The target is a discoidin domain-containing protein from Streptomyces, possibly just one domain of it. The site is made almost entirely of loops, with aromatic, small polar and charged side chains.

Target sequence: MRVRPCPQSYLDTWNATGAWDRPANLARGGAASASSSEFSVVTSYRPGRAVDGDPATRWAGDWSDDQWWSVDLRGAQTVGRVVLDWEAAHAAAYRVEVSDDNRTWRTVWQTTSGRGGLETAAFTPTTARYVRVHGTERATRYGYSLREVAVHAR

Starting binder, 70 residues: QLNVKDPATRRRIIDDFAAGNADRPYGYPAKVVYAVLKADRDDPKVKALLDAAEQSADPDVRALVKKVRQ

This is the structural model for those sequences.
């Protein structure tokens, strides 16, 4: 079995922590993009599913190490913290990158020890319009999968 | 890693789709889904999957079905 669904008790705990909306989540309602998306015959796992506020949905990408997911914050924002809710099909190594123009990217945080589930990237606040999660090594043989991504000023 | 030219691999993927995995639907790269459904489009199980997918609330799924049936 590739990945188990998020149990209801986990969803209740996740919502109760307020991790997504405190402080204000800059990614909510943003325009999401990705290098690729998976499909089933009932749904697509498009990048918007990681910013729709529904932890039961996910973005999922192609089965290769070099894949990314990004969100347009719709204008320059102060960005200092990114909260990621990874599925079991997560990145063992990834970067959090920011951009002003969706072309030139700078790394603000990275890890080679991703564990899946809820992970927080905290860094010195910077001004950016775009935030990207850029996987470099999969923890499983499946594509990266993100249930939700939140972006905070700090 | 997925060899969609292998009939056994295609059957496993088709069976995953038909089972509807109650915990969550299986997802695969879009080109894998297209290749599998296209290759076996005459299989009664695949025809049933495509008929149901044509009525999906997800417009991306409906577009995939249209492409398979071209």

All structures here are computed, so every effect on binding is a prediction, not a measurement. Each trial makes swaps in the binder and is compared with the incumbent, the best design so far.

## Trial 1

Problem: Leu2 and Pro29 lie against target Trp63, while Asp58 forms salt bridges with target Arg46 and Arg49. What happens with phenylalanine in place of Leu2, leucine in place of Pro29 and asparagine in place of Asp58?

Solution: Predicted binding is much weaker, and no reliable pose emerges. Neutral asparagine cannot form those salt bridges, a plausible cause, though the other swaps may contribute.

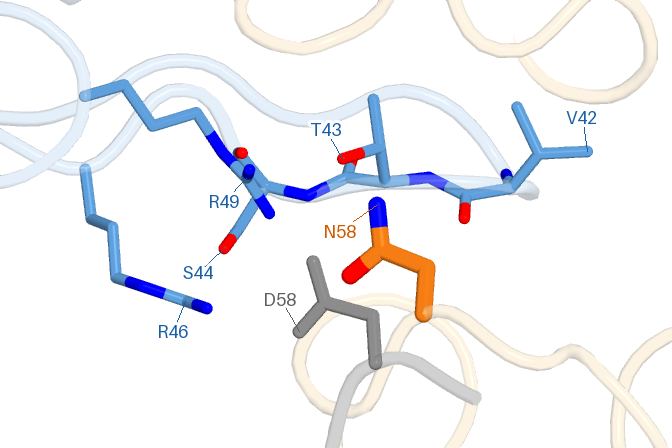
Asparagine in place of Asp58, overlaid on the earlier pose near target Arg46 and Arg49, with the old side chain gray, the new one orange and the target blue. Only one of the repeated predictions is pictured each time, with dashes for its possible hydrogen bonds; the text follows the consensus of the predictions, so the two can differ.

## Trial 2

Problem: Lys5 has no steady target contact, Phe17 meets target Ser40 and Val41, and Arg24 touches target Val3 near the like-charged target Arg58. What about aspartate in place of Lys5, leucine in place of Phe17 and glycine in place of Arg24?

Solution: Predicted binding is essentially unchanged, so the incumbent stays. Leu17 keeps the Val41 contact and Gly24 only grazes Val3. Relief of charge repulsion may offset the lost packing.

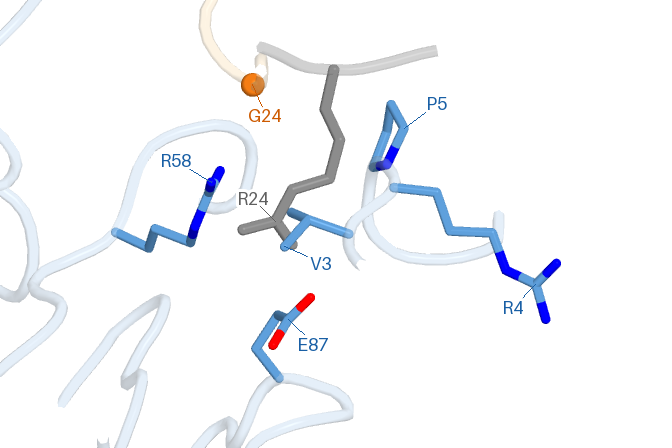
Glycine in place of Arg24, near target Val3 and Arg58.

## Trial 3

Problem: Loop residue Asp23 has no steady contact, Arg24 meets target Val3, and Gly27 brushes target Glu38, Tyr45 and their neighbors. How does the binder fare with proline in place of Asp23, glycine in place of Arg24 and alanine in place of Gly27?

Solution: The predicted effect is negative, and the pose is uncertain. Gly24 was tolerated in trial 2, so suspicion falls on Pro23 or Ala27, both of which restrict the backbone.

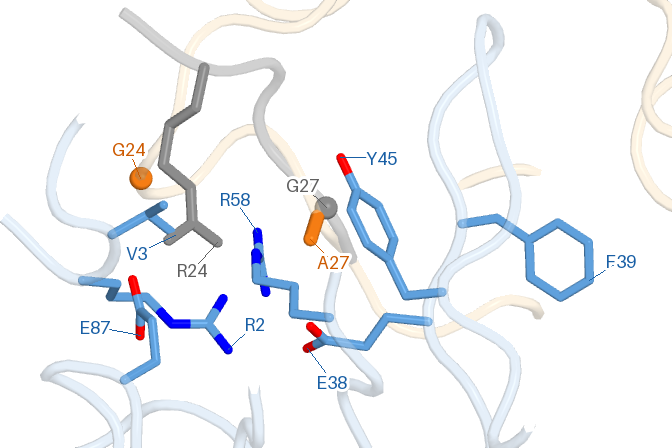
Alanine in place of Gly27 and glycine in place of Arg24, near target Val3, Glu38 and Tyr45.

## Trial 4

Problem: Gly27 skims target Glu38, while helical Leu49 grazes target Val41 and Leu64 rests on target Phe39. What follows from proline in place of Gly27, alanine in place of Leu49 and phenylalanine in place of Leu64?

Solution: This variant is less likely to bind, by the model, and has no dependable pose. Proline may strain the loop, or resizing the leucines may upset helix packing.

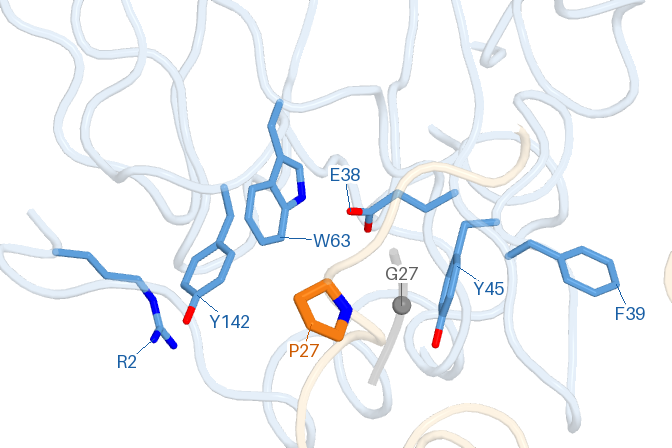
Proline in place of Gly27, near target Glu38, Phe39 and Tyr45.

## Trial 5

Problem: Pro29 contacts target Asp62 and Trp63, Val33 meets target Phe39, and Val61 covers target Val41 through Thr43. What comes of tyrosine in place of Pro29, tryptophan in place of Val33 and phenylalanine in place of Val61?

Solution: The predicted effect is strongly negative, with no trustworthy pose. Three large rings probably crowd surfaces that compact side chains already fill.

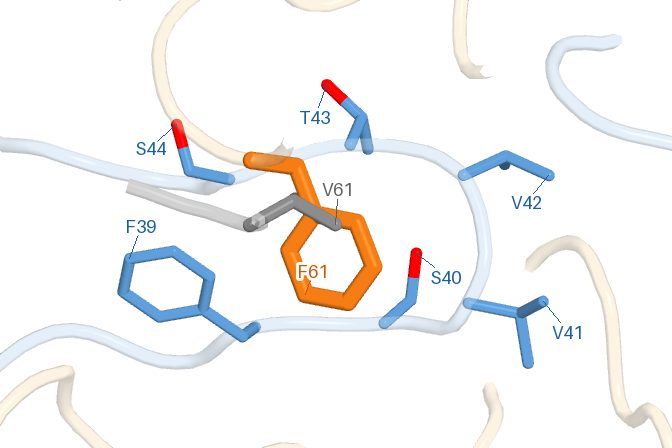
Phenylalanine in place of Val61, near target Val41, Val42 and Thr43.

## Trial 6

Problem: Phe17 leans on target Ser40 and Val41, whereas Asp23 and Lys31 lack steady contacts. What happens with valine in place of Phe17, asparagine in place of Asp23 and phenylalanine in place of Lys31?

Solution: Predicted binding is far weaker, and the model cannot place the binder confidently. Valine is shorter and less suited to a helix than the leucine tolerated earlier, which may matter.

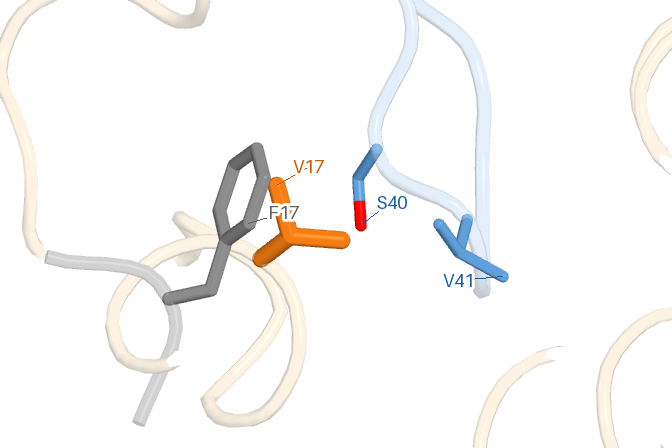
Valine in place of Phe17, beside target Ser40 and Val41.

## Trial 7

Problem: Arg24 touches target Val3, Tyr28 rests on target Trp63, and Asp60 bonds to target Ser44 and Arg46. What about glutamine in place of Arg24, histidine in place of Tyr28 and glutamate in place of Asp60?

Solution: The predicted effect is negative, leaving the pose unresolved. Glutamate keeps the charge but may overreach its partners, and histidine offers Trp63 a smaller ring.

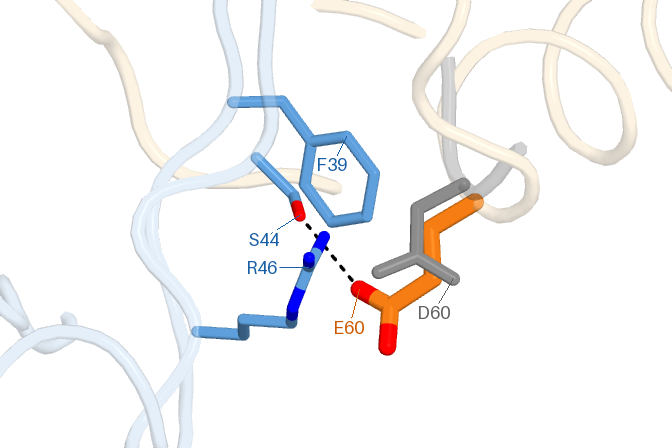
Glutamate in place of Asp60, near target Phe39, Ser44 and Arg46.

## Trial 8

Problem: Phe17 meets target Val41, Gly27 skims target Glu38, and Asp58 pairs with target Arg46 and Arg49. What results from tryptophan in place of both Phe17 and Gly27, and asparagine in place of Asp58?

Solution: By the model, the variant is much less likely to bind, and no clear pose appears. The missing charge is again a suspect, as is the added bulk.

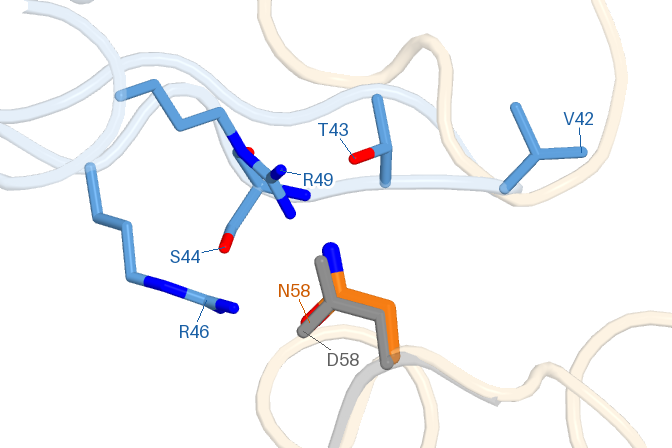
Asparagine in place of Asp58, overlaid on the earlier pose near target Thr43, Arg46 and Arg49.

## Trial 9

Problem: Arg24 touches target Val3, Pro25 contacts target Val42 and Tyr45, and Gly27 brushes Tyr45 too. How does this loop respond to lysine in place of Arg24, isoleucine in place of Pro25 and tyrosine in place of Gly27?

Solution: Predicted binding is much weaker, without a credible pose. The loop may need proline's rigidity at 25 or lack room for a ring at 27.

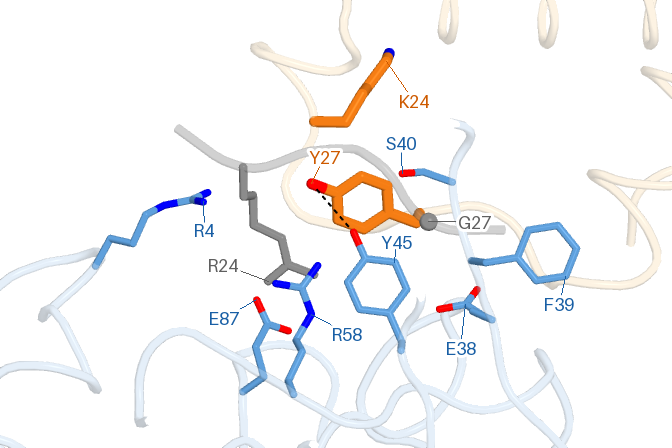
Tyrosine in place of Gly27 and lysine in place of Arg24, near target Glu38, Tyr45 and Arg58.

## Trial 10

Problem: Pro29 sits against target Asp62 and Trp63, Lys31 has no steady partner, and Ala53 touches target Val41. What follows from histidine in place of Pro29, arginine in place of Lys31 and leucine in place of Ala53?

Solution: A large negative effect is predicted, and the pose is doubtful. Proline may be needed to shape the entry into the second helix, though no swap is isolated.

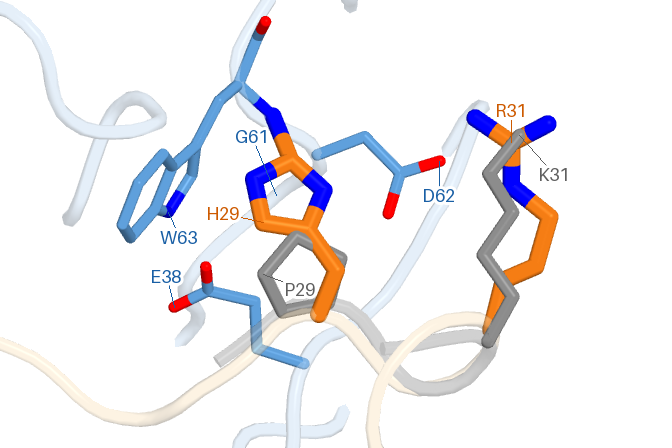
Histidine in place of Pro29 and arginine in place of Lys31, near target Asp62 and Trp63.

## Trial 11

Problem: Leu2 and Pro29 share target Trp63, and Val61 covers target Val41 through Thr43. What about serine in place of both Leu2 and Pro29, and leucine in place of Val61?

Solution: The variant is far less likely to bind, by the model, which finds no firm pose. The serines probably deprive Trp63 of nonpolar cover, and leucine may fit less well than valine.

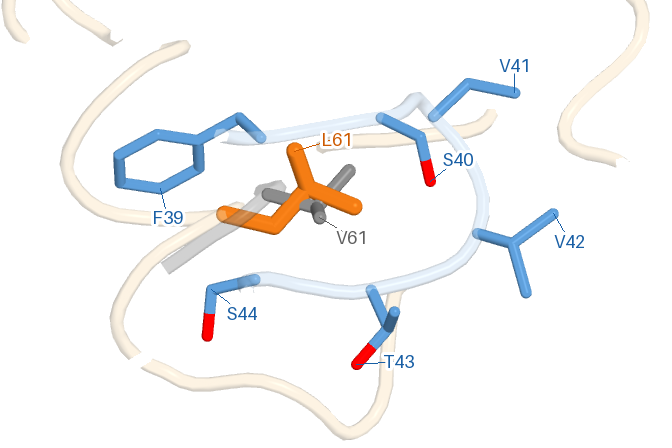
Leucine in place of Val61, near target Phe39, Val41 and Thr43.

## Trial 12

Problem: Leu2 meets target Trp63, Phe17 meets target Val41, and Gly27 grazes target Glu38. What happens with valine in place of both Leu2 and Phe17, and phenylalanine in place of Gly27?

Solution: Predicted binding is far weaker, with no pose secure enough to interpret. Val17 and a ring at 27 have each featured in earlier losses, so either could be responsible.

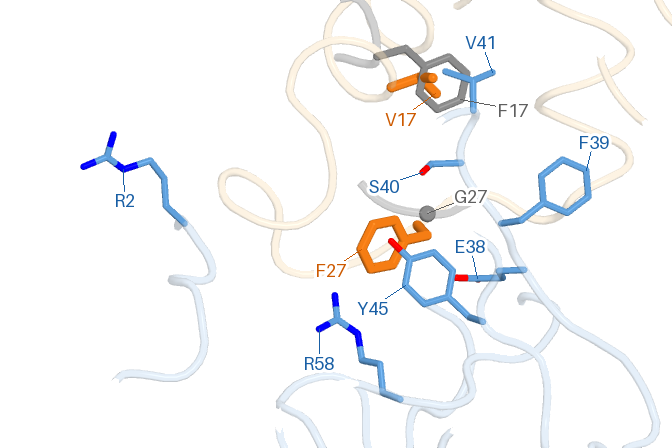
Phenylalanine in place of Gly27 and valine in place of Phe17, near target Glu38, Val41 and Tyr45.

## Trial 13

Problem: Arg24 lies near target Arg58, Gly27 skims target Tyr45, and Tyr28 rests on target Trp63. What comes of aspartate in place of Arg24, tyrosine in place of Gly27 and leucine in place of Tyr28?

Solution: The predicted effect is negative, and placement is unreliable. Aspartate could complement Arg58, but crowding at 27 or losing the ring at 28 may outweigh that.

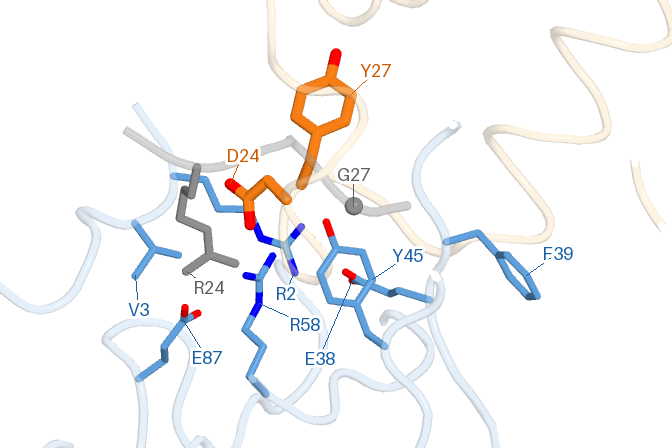
Aspartate in place of Arg24 and tyrosine in place of Gly27, overlaid on the earlier pose near target Glu38, Tyr45 and Arg58.

## Trial 14

Problem: Asn21 grazes target Met1, Tyr26 rests on it, and Gly27 brushes target Glu38, Tyr45 and Arg58. What results from leucine in place of Asn21, methionine in place of Tyr26 and serine in place of Gly27?

Solution: Predicted binding is stronger, and this becomes the incumbent. Leu21 packs against target Val41, while Met26 makes only glancing contacts. Ser27 hydrogen-bonds to Glu38 and Arg58 and nestles against Tyr45. Its small hydroxyl side chain seems to suit this polar spot better than alanine, proline or aromatic rings, though Leu21's nonpolar contact may also contribute.

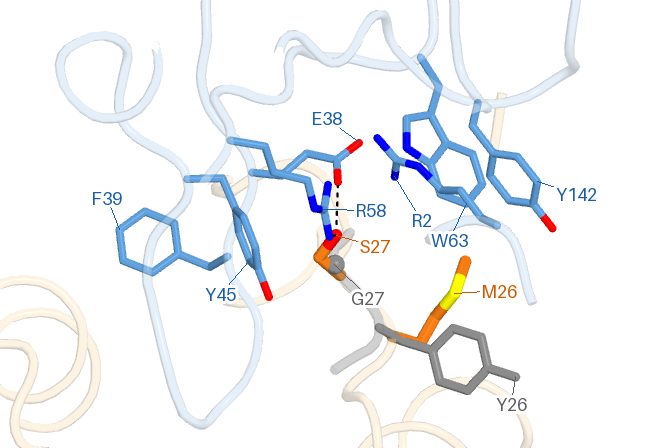
Serine in place of Gly27 and methionine in place of Tyr26, near target Glu38, Tyr45 and Arg58.

## Trial 15

Problem: Asn3 and Asp23 have no steady contacts, and Ala53 touches target Val41. What about aspartate in place of Asn3, glycine in place of Asp23 and valine in place of Ala53?

Solution: The predicted effect is strongly positive, so all three swaps join the incumbent. Asp3 and Gly23 make no steady contacts, and Val53 only grazes Val41. Elsewhere, Phe17 gains packing on target Phe39 and Ser40, as does Ser27 on Ser40, while Ser56 and Asp58 each lose a hydrogen bond. These contacts do not readily explain so large a gain; glycine may help the loop settle.

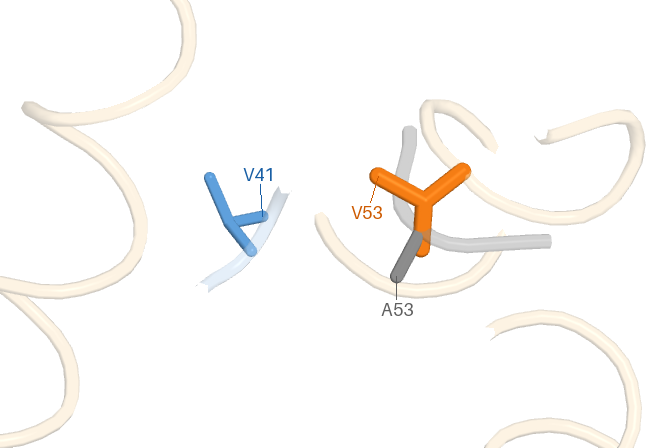
Valine in place of Ala53, beside target Val41.

## Trial 16

Problem: In the incumbent, Arg24, Glu54 and Ala57 all lack steady target contacts. What happens with proline in place of Arg24, alanine in place of Glu54 and serine in place of Ala57?

Solution: Predicted binding is weaker, and the incumbent stays. The new residues make no steady contacts either. Asp58 gains bonds to target Ser44 and Arg46, and Val61 gains target Val41, but Phe17 leaves target Phe39 and Ser40, and Leu21 leaves Val41. Proline may reshape the loop enough to pull the first helix away.

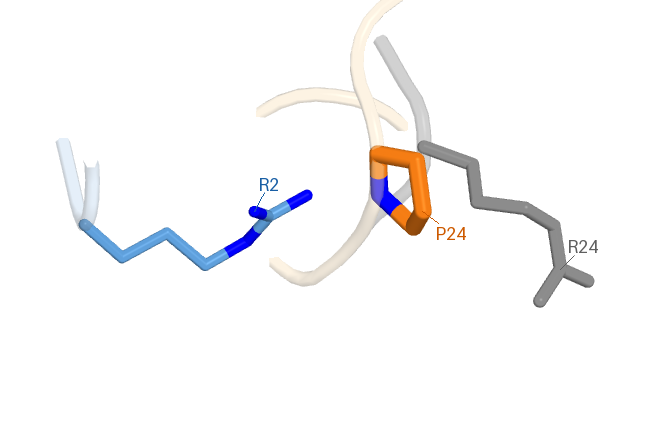
Proline in place of Arg24, near target Arg2.

## What this target wants

The best design comes from trial 15. It carries Asp3, Leu21, Gly23, Met26, Ser27 and Val53, and its predicted binding is much stronger than the starting binder's.

Final sequence: QLDVKDPATRRRIIDDFAAGLAGRPMSYPAKVVYAVLKADRDDPKVKALLDAVEQSADPDVRALVKKVRQ

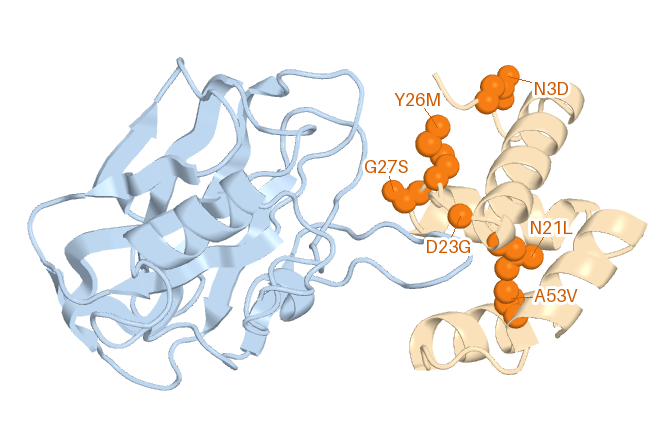
The final complex, with the target pale blue, the binder pale orange and side chains that differ from the start as orange spheres.

The predictions favor nonpolar cover for the target's central loop. Binder Phe17, Ala30, Val33, Val61 and Leu64 surround target Phe39, while Phe17, Leu21 and Leu49 cover target Val41. Binder Pro25 meets target Ser40 and Val42, and binder Leu2, Tyr28 and Pro29 enclose target Trp63.

They also favor short polar side chains at particular spots: binder Ser27 bonding to target Glu38, Asp58 to target Thr43 and Arg49, and Asp60 to target Ser44 and Arg46. Backbone hydrogen bonds join binder Tyr28 to target Phe39 and binder Ala30 to target Ser37.

The modelled outcomes argue against rings at binder position 27, larger residues at 61, valine at 17, losing the charge at 58 and replacing Pro29. Because every trial combines swaps, these are patterns, not isolated effects.